The target is a DUF1450 domain-containing protein from Tissierellales, or possibly one domain of it. Its site is a largely hydrophobic strand bordered by helices and loops rich in lysine and arginine.

Target sequence: MKVGIKYCGGCNSRFDRTSIVDKIKSDYKEFEFSYAIESEEYDFIIVINGCHIACAGLQDLKSKRGFLIIRDDDYKNIREKIDRMKE

Starting nanobody (VHH): EVQLVESGGGLVQPGGSLTLSCAASGFTFFILTMAWYRQAPGKKRELVAGIRYDGSTKYMDSVKGRFTISRDNAKNSVYLQMNSLRAEDTAVYYCATSDIELILESFREEDMALWGQGTLVTVSS

Folding the sequences together gives this model.
Amino acid sequence: MKVGIKYCGGCNSRFDRTSIVDKIKSDYKEFEFSYAIESEEYDFIIVINGCHIACAGLQDLKSKRGFLIIRDDDYKNIREKIDRMKE
Amino acid sequence: EVQLVESGGGLVQPGGSLTLSCAASGFTFFILTMAWYRQAPGKKRELVAGIRYDGSTKYMDSVKGRFTISRDNAKNSVYLQMNSLRAEDTAVYYCATSDIELILESFREEDMALWGQGTLVTVSS
């Protein structure tokens, strides 16, 4: 499964975004992760948003199944949602 | 908190028009997948129209060419323009959205996390 990572700026992050991405990559080694770019199509895109403010540029990214928006470090909730995206 | 409020329902004659509105509050609206469903008495609730984060749309076959879904991100609102109304369009219309953290491209009813209270549309002479 090809999974794009999009980091969103524009506000102060409320959690350690690098740590969360590292955990996801460790727990989902079967996925092919890369930074999301407009020229590629992904099975889904994980958006790392350090706050609740809207992330610009999502409309230009291509995703087959949609987006997972991560706004905190509740990793149990994150895993549950990634697992739903796999199905 | 996060809420959806429908308005614009009412009584209309066959061939008439109505515009339904769905106002969202308590979150940033612009990337959500939004949909209209309807439920006629004694029938299953069914998808009428949906609009995705990228602006792409889906319509049930019986409303294509008559109904138009649109959104206004500045007003946190989604609209359903209903033209050429028929008696079979009589139903309670519901606005629904996906999980604000999980934006899906599908319009399956089980993927909708938040629902409005509904607005009644009656098409009758």
């Amino acid at each position: 499964m090809k999974v794009g990572i999009k980091y969103c700026g524009g506000c102060n992050s409320r959690f350690d975004r690098t740590s969360i991405v590292d955990k996801i990559k460790s727990d989902y080694k079967e996925f092919e992760f890369s930074y999301a770019i407009e020229s590629e199509e992904y099975d889904f895109i994980i958006v790392i948003n350090g706050c609740h403010i809207a992330c610009a540029g999502l409309q230009d990214l291509k995703s087959k199944r949609g987006f997972l928006i991560i706004r905190d470090d509740d990793y149990k909730n994150i895993r549950e949602k990634i697992d739903r995206m796999k199905e | 908190e996060v809420q959806l409020v429908e308005s614009g329902g009412g009584l209309v004659q066959p061939g008439g028009s109505l515009t339904l509105s769905c106002a969202a509050s308590g979150f940033t609206f612009f990337i959500l997948t939004m949909a209209w469903y309807r439920q006629a008495p004694g029938k299953k609730r069914e998808l009428v129209a949906g609009i995705r984060y990228d602006g792409s749309t889906k319509y049930m076959d019986s409303v294509k060419g008559r109904f138009t879904i649109s959104r206004d991100n500045a007003k946190n609102s989604v609209y359903l323009q209903m033209n050429s109304l028929r008696a079979e369009d009589t139903a309670v219309y519901y606005c629904a959205t996906s999980d604000i953290e999980l934006i899906l491209e599908s319009f399956r009813e089980e993927d909708m996390a938040l629902w409005g209270q509904g607005t009644l549309v009656t098409v009758s002479s």

Numbering runs sequentially along each chain, with no antibody scheme. The binder's CDR3 makes backbone hydrogen bonds to target strand residues Phe67 and Ile69, while CDR1 lies near target Ala54 and Leu58. All structures and binding effects here are computed, and none has been checked by experiment. Each variant is built on and compared with the template, meaning the best design so far.

I103Q replaces a CDR3 isoleucine that rests on target Phe67 and Ile69. With this replacement, the binder is predicted to bind less strongly. No reliable binding mode emerges, perhaps because a polar amide suits that greasy patch poorly.

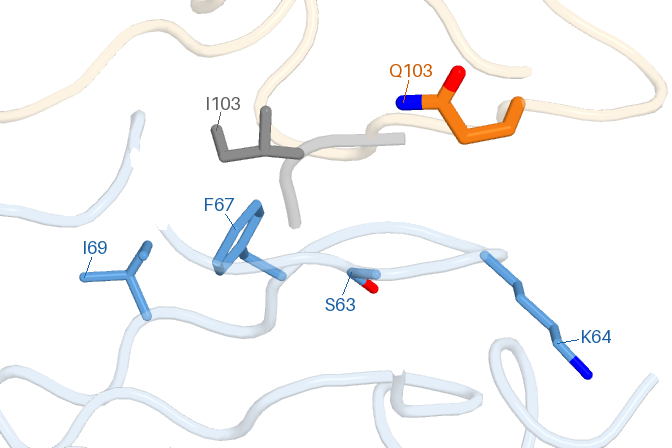
I103Q overlaid on the template's pose near target Phe67 and Ile69, with the old side chain gray, the new one orange and target residues blue. These views use one predicted model apiece and draw its polar contacts as dashes; the text follows the consensus of the predictions, so the two can differ.

I31R and E105N come together. In CDR1, Ile31 touches target Leu58 and Ile69; in CDR3, Glu105 lies against target Lys64 and Arg65. The computed call is favorable, and this becomes the template. Arg31 hydrogen-bonds to the backbone of target Gln59, and Asn105 to that of Lys64 and Arg65. Longer backbone pairing along CDR3 may help, but neither replacement is isolated here.

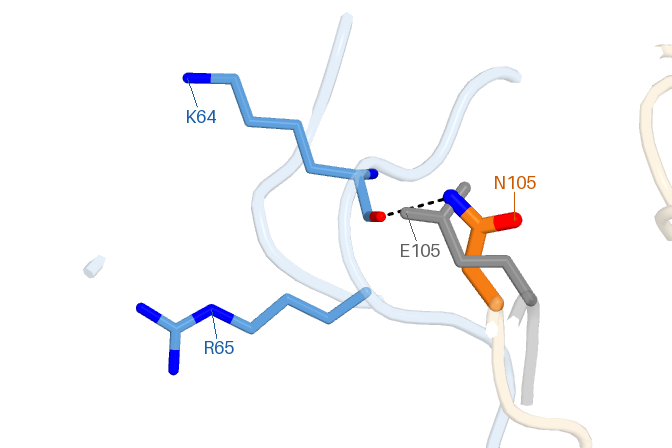
E105N beside target Lys64 and Arg65.

F30S with L102I alters Phe30, which contacts target Leu58, Phe67 and Ile69, and Leu102, which sits among target Leu68, Lys81, Arg84 and Met85. Modelled affinity moves sharply downward. The complex is too uncertain to read, though disturbing both hydrophobic anchors is a plausible cause.

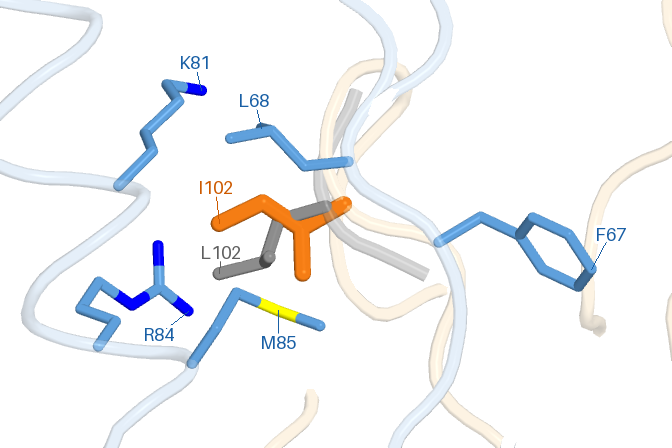
L102I among target Leu68, Lys81, Arg84 and Met85.

L104H changes a CDR3 leucine that only grazes target Arg65 and Arg84. The binder is expected to bind far less strongly. It cannot be placed with confidence, and the leucine's light contacts don't explain so large a loss.

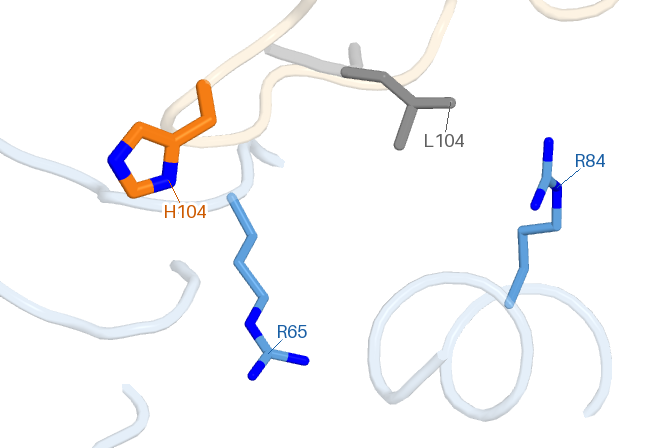
L104H superimposed on the template's pose, with target Arg65 and Arg84.

T28I replaces a CDR1 threonine that just brushes target His52. The predicted effect is favorable, so it joins the template. Ile28 holds no lasting contact, but binder Phe29 now reaches target Asn49, and Phe30 reaches target Gln59. The benefit may be indirect, through how the loop settles.

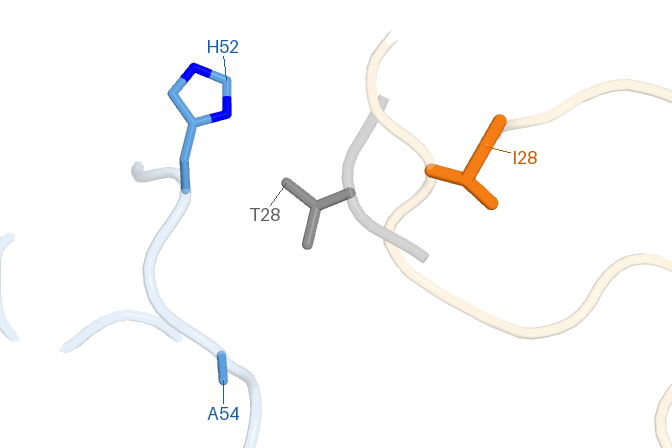
T28I near target His52 and Ala54.

I103N revisits Ile103, whose backbone pairs with target Phe67 in this template. Computed affinity moves downward. Asn103 keeps that hydrogen bond, so the contacts offer no explanation, although the glutamine and asparagine results both suggest a preference for a nonpolar side chain.

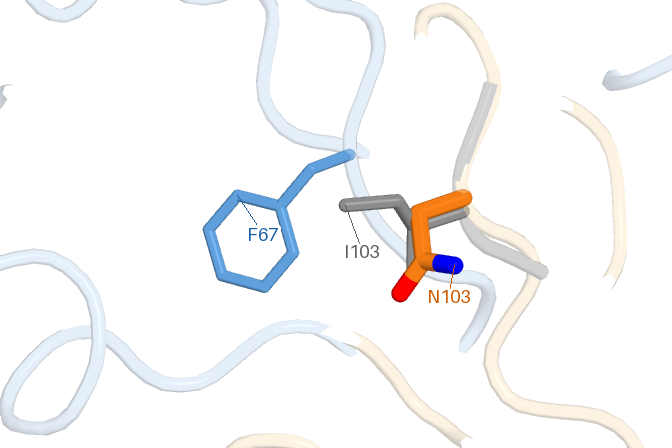
I103N next to target Phe67.

R108H swaps a CDR3 arginine with no persistent hold on the target. The modelled binder binds less strongly. His108 makes no stable contact either, leaving the cause unclear.

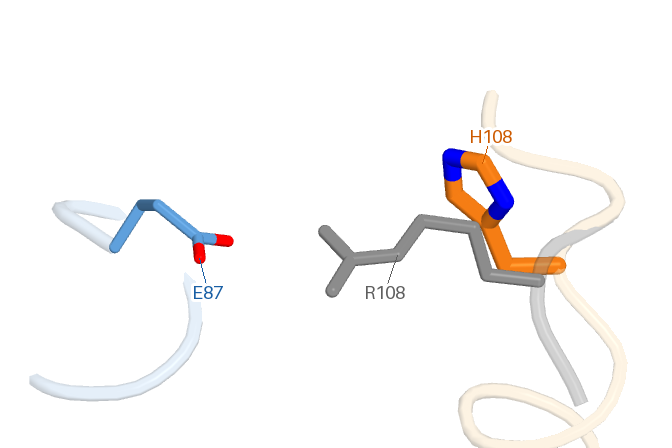
R108H with target Glu87.

L104W enlarges the leucine that skims target Arg65, Gly66, Arg84 and Met85. The computed verdict is strongly unfavorable, and no dependable complex forms in the model. Taken with histidine, this suggests that aromatic rings fit badly here.

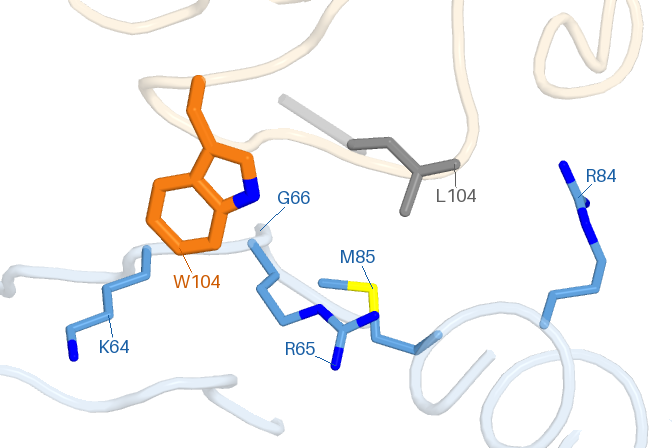
L104W laid over the template's pose, near target Arg65, Gly66, Arg84 and Met85.

F30Y is paired with S98Y. Phe30 sits against target Leu58, Gln59 and Phe67, while Ser98 in CDR3 has no regular partner. Predicted affinity falls steeply. Tyr30 meets target Ile69 instead, Tyr98 finds no lasting contact, and Tyr53 in CDR2 loses its hydrogen bond to the backbone of target Ser63. The hydroxyl added at 30 may be awkward to bury, but bulk at 98 could also be responsible.

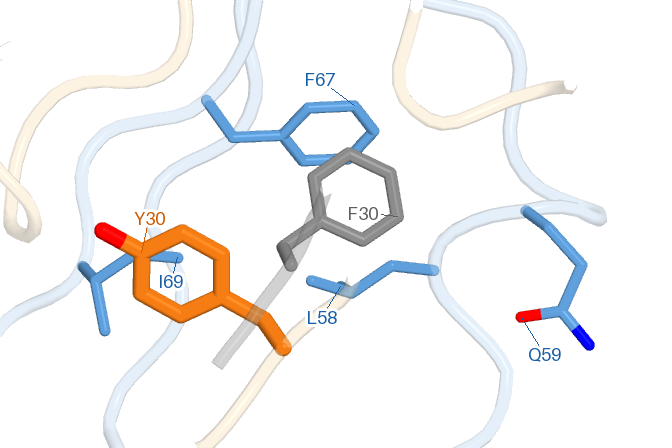
F30Y with target Leu58, Gln59, Phe67 and Ile69.

F30S alone removes the ring that lies on target Leu58, Gln59 and Phe67. This variant is predicted to bind less strongly. Ser30 has no consistent contact, and binder Phe29 lets go of target Asn49. The ring probably both covers hydrophobic surface and steadies CDR1.

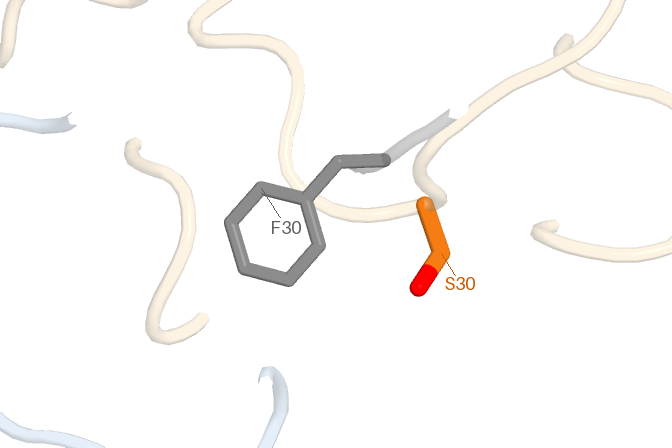
F30S with the template overlaid on the variant's pose and no target residue near enough to draw.

F30S with E101D removes that same ring and shortens Glu101, which pairs with the backbone of target Ile69 and forms a salt bridge with Lys81. The modelled call is unfavorable. Ser30 is again disengaged, while Asp101 keeps both interactions and adds a bridge to target Arg71. Either acid seems able to serve this basic patch, but the extra bridge doesn't rescue F30S.

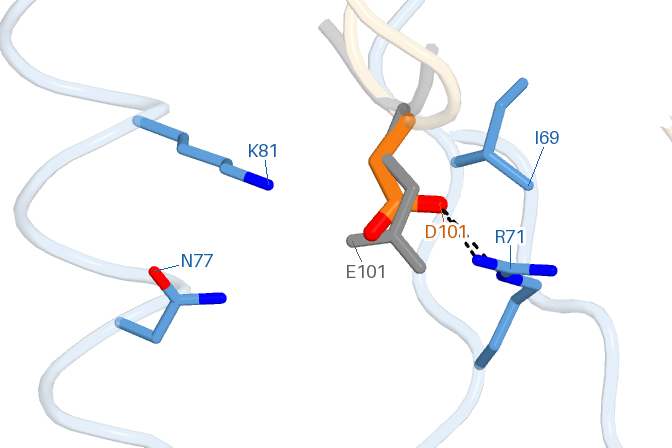
E101D among target Ile69, Arg71, Asn77 and Lys81.

F29L and F30Y change neighboring rings: Phe29 touches target Asn49 and Ile69, and Phe30 touches target Leu58, Gln59 and Phe67. Expected affinity moves far downward. Leu29 loses steady contact, and Tyr30 only grazes Gln59. Both Tyr30 variants give up the Leu58 and Phe67 contacts, which casts suspicion on the hydroxyl, though neither tests it alone.

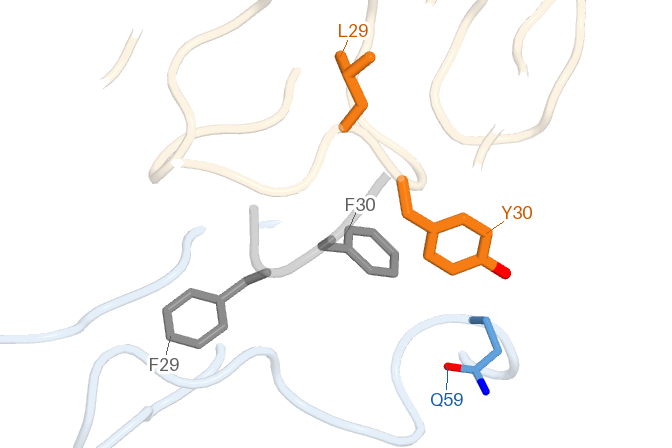
F29L and F30Y near target Gln59, with the template overlaid on the variant's pose.

R31I exchanges the arginine that hydrogen-bonds to target Gln59 for the starting isoleucine. The binder is predicted to bind more strongly, and this becomes the template. It shifts on the target: Ile31 settles on Leu58 and Phe67, Ile103 on Phe67 and Ile69, and Tyr53 bonds to the backbone of Leu61. Binder Phe29 loses its contacts, and Phe30 leaves target Phe67. Covering the hydrophobic patch seems worth more than the arginine's hydrogen bond, which also hints that E105N drove the earlier paired gain.

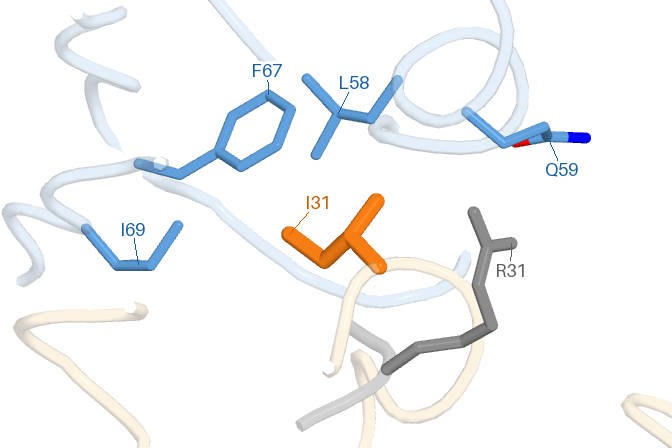
R31I with target Leu58, Gln59, Phe67 and Ile69.

N105S shortens the asparagine that leans on target Arg65 and pairs with its backbone. The computed effect is unfavorable. Ser105 keeps these contacts and adds a hydrogen bond to the backbone of target Lys64, but Ile103's side chain comes off target Phe67. That lost packing may outweigh the new bond.

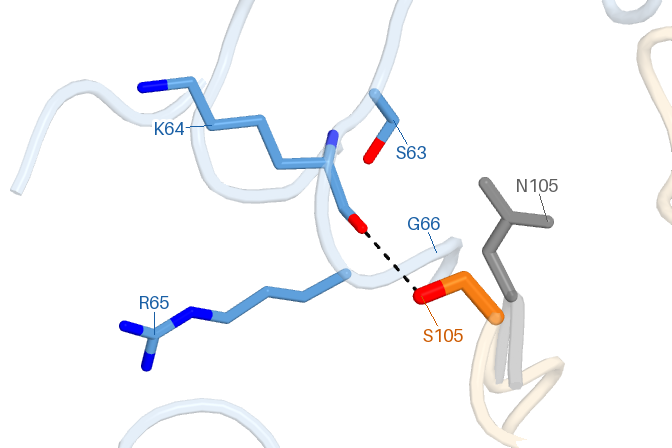
N105S alongside target Ser63, Lys64, Arg65 and Gly66.

I31V with L102I alters Ile31, on target Leu58 and Phe67, and Leu102, on target Lys81, Arg84 and Met85. Modelled affinity drops a long way. Val31 no longer reaches Phe67, Ile102 misses Arg84, and the salt bridges from binder Asp99 to Lys81 and binder Asp111 to Arg84 disappear. Exact shape apparently matters even among similar hydrophobic residues, though the blame can't be divided.

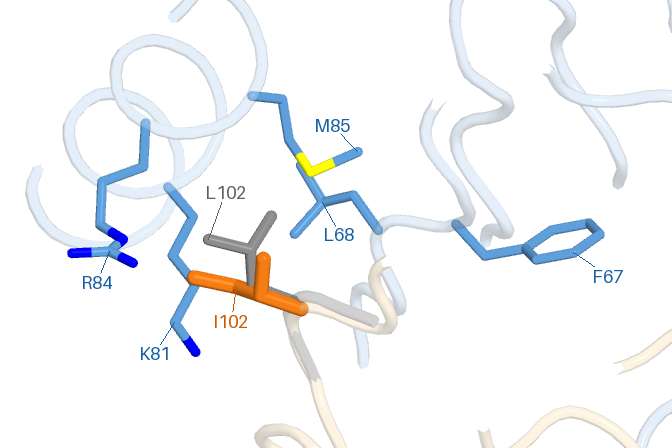
L102I with target Phe67, Leu68, Lys81, Arg84 and Met85.

D99F replaces the CDR3 aspartate that forms a salt bridge with target Lys81. The variant is expected to bind much less strongly. Phe99 lies against target Arg84, the bridge is gone, and Ile103's side chain slips from target Phe67. A ring is probably a poor substitute for negative charge beside this basic helix.

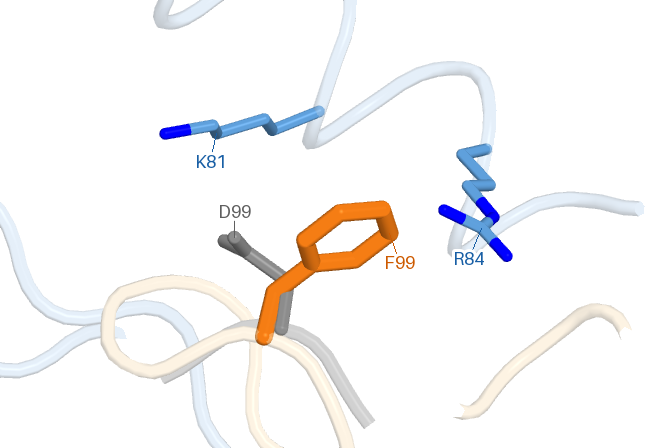
D99F beside target Lys81 and Arg84.

The best design overall is the template produced by R31I. With position 31 restored, it differs from the start only by T28I and E105N. It is predicted to bind far better than the start, with moderate confidence in the modelled interface.

Final sequence: EVQLVESGGGLVQPGGSLTLSCAASGFIFFILTMAWYRQAPGKKRELVAGIRYDGSTKYMDSVKGRFTISRDNAKNSVYLQMNSLRAEDTAVYYCATSDIELILNSFREEDMALWGQGTLVTVSS

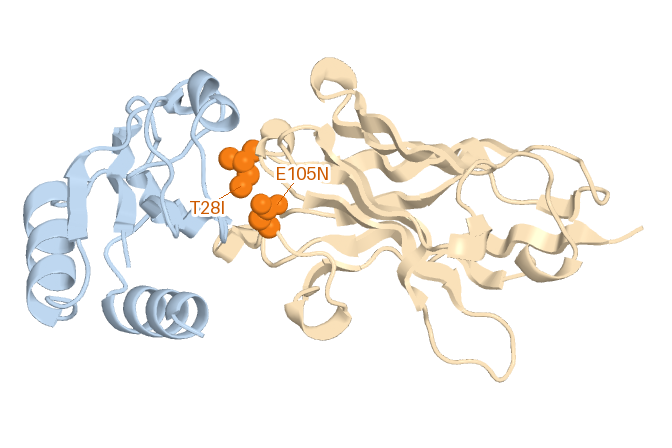
The final complex, with the target pale blue, the binder pale orange and side chains that differ from the start as orange spheres.

The predictions favor a CDR3 that runs along the target's strand, pairing the backbones of binder Glu101, Ile103 and Asn105 with target Ile69, Phe67 and Arg65. Asparagine does better than serine at 105, and probably better than glutamate. The hydrophobic patch of target Leu58, Phe67 and Ile69 is best covered by binder Phe30, Ile31 and Ile103, with Tyr53 adding ring contact and hydrogen bonds to the adjacent loop's backbone. Along the basic helix, the models favor Leu102 and Leu104 against target Met85, acids at 99 and 101 facing target Lys81, and Asp111 facing target Arg84. Isoleucine at binder position 28 appears to help indirectly.

The same predictions argue against polar amides at binder position 103, aromatic rings at 104, serine at 30, arginine at 31 and phenylalanine in place of the acid at 99. Tyr30 and Ile102 are suspect, though seen only alongside other replacements, and Arg108 is better kept than changed to histidine despite having no steady contact.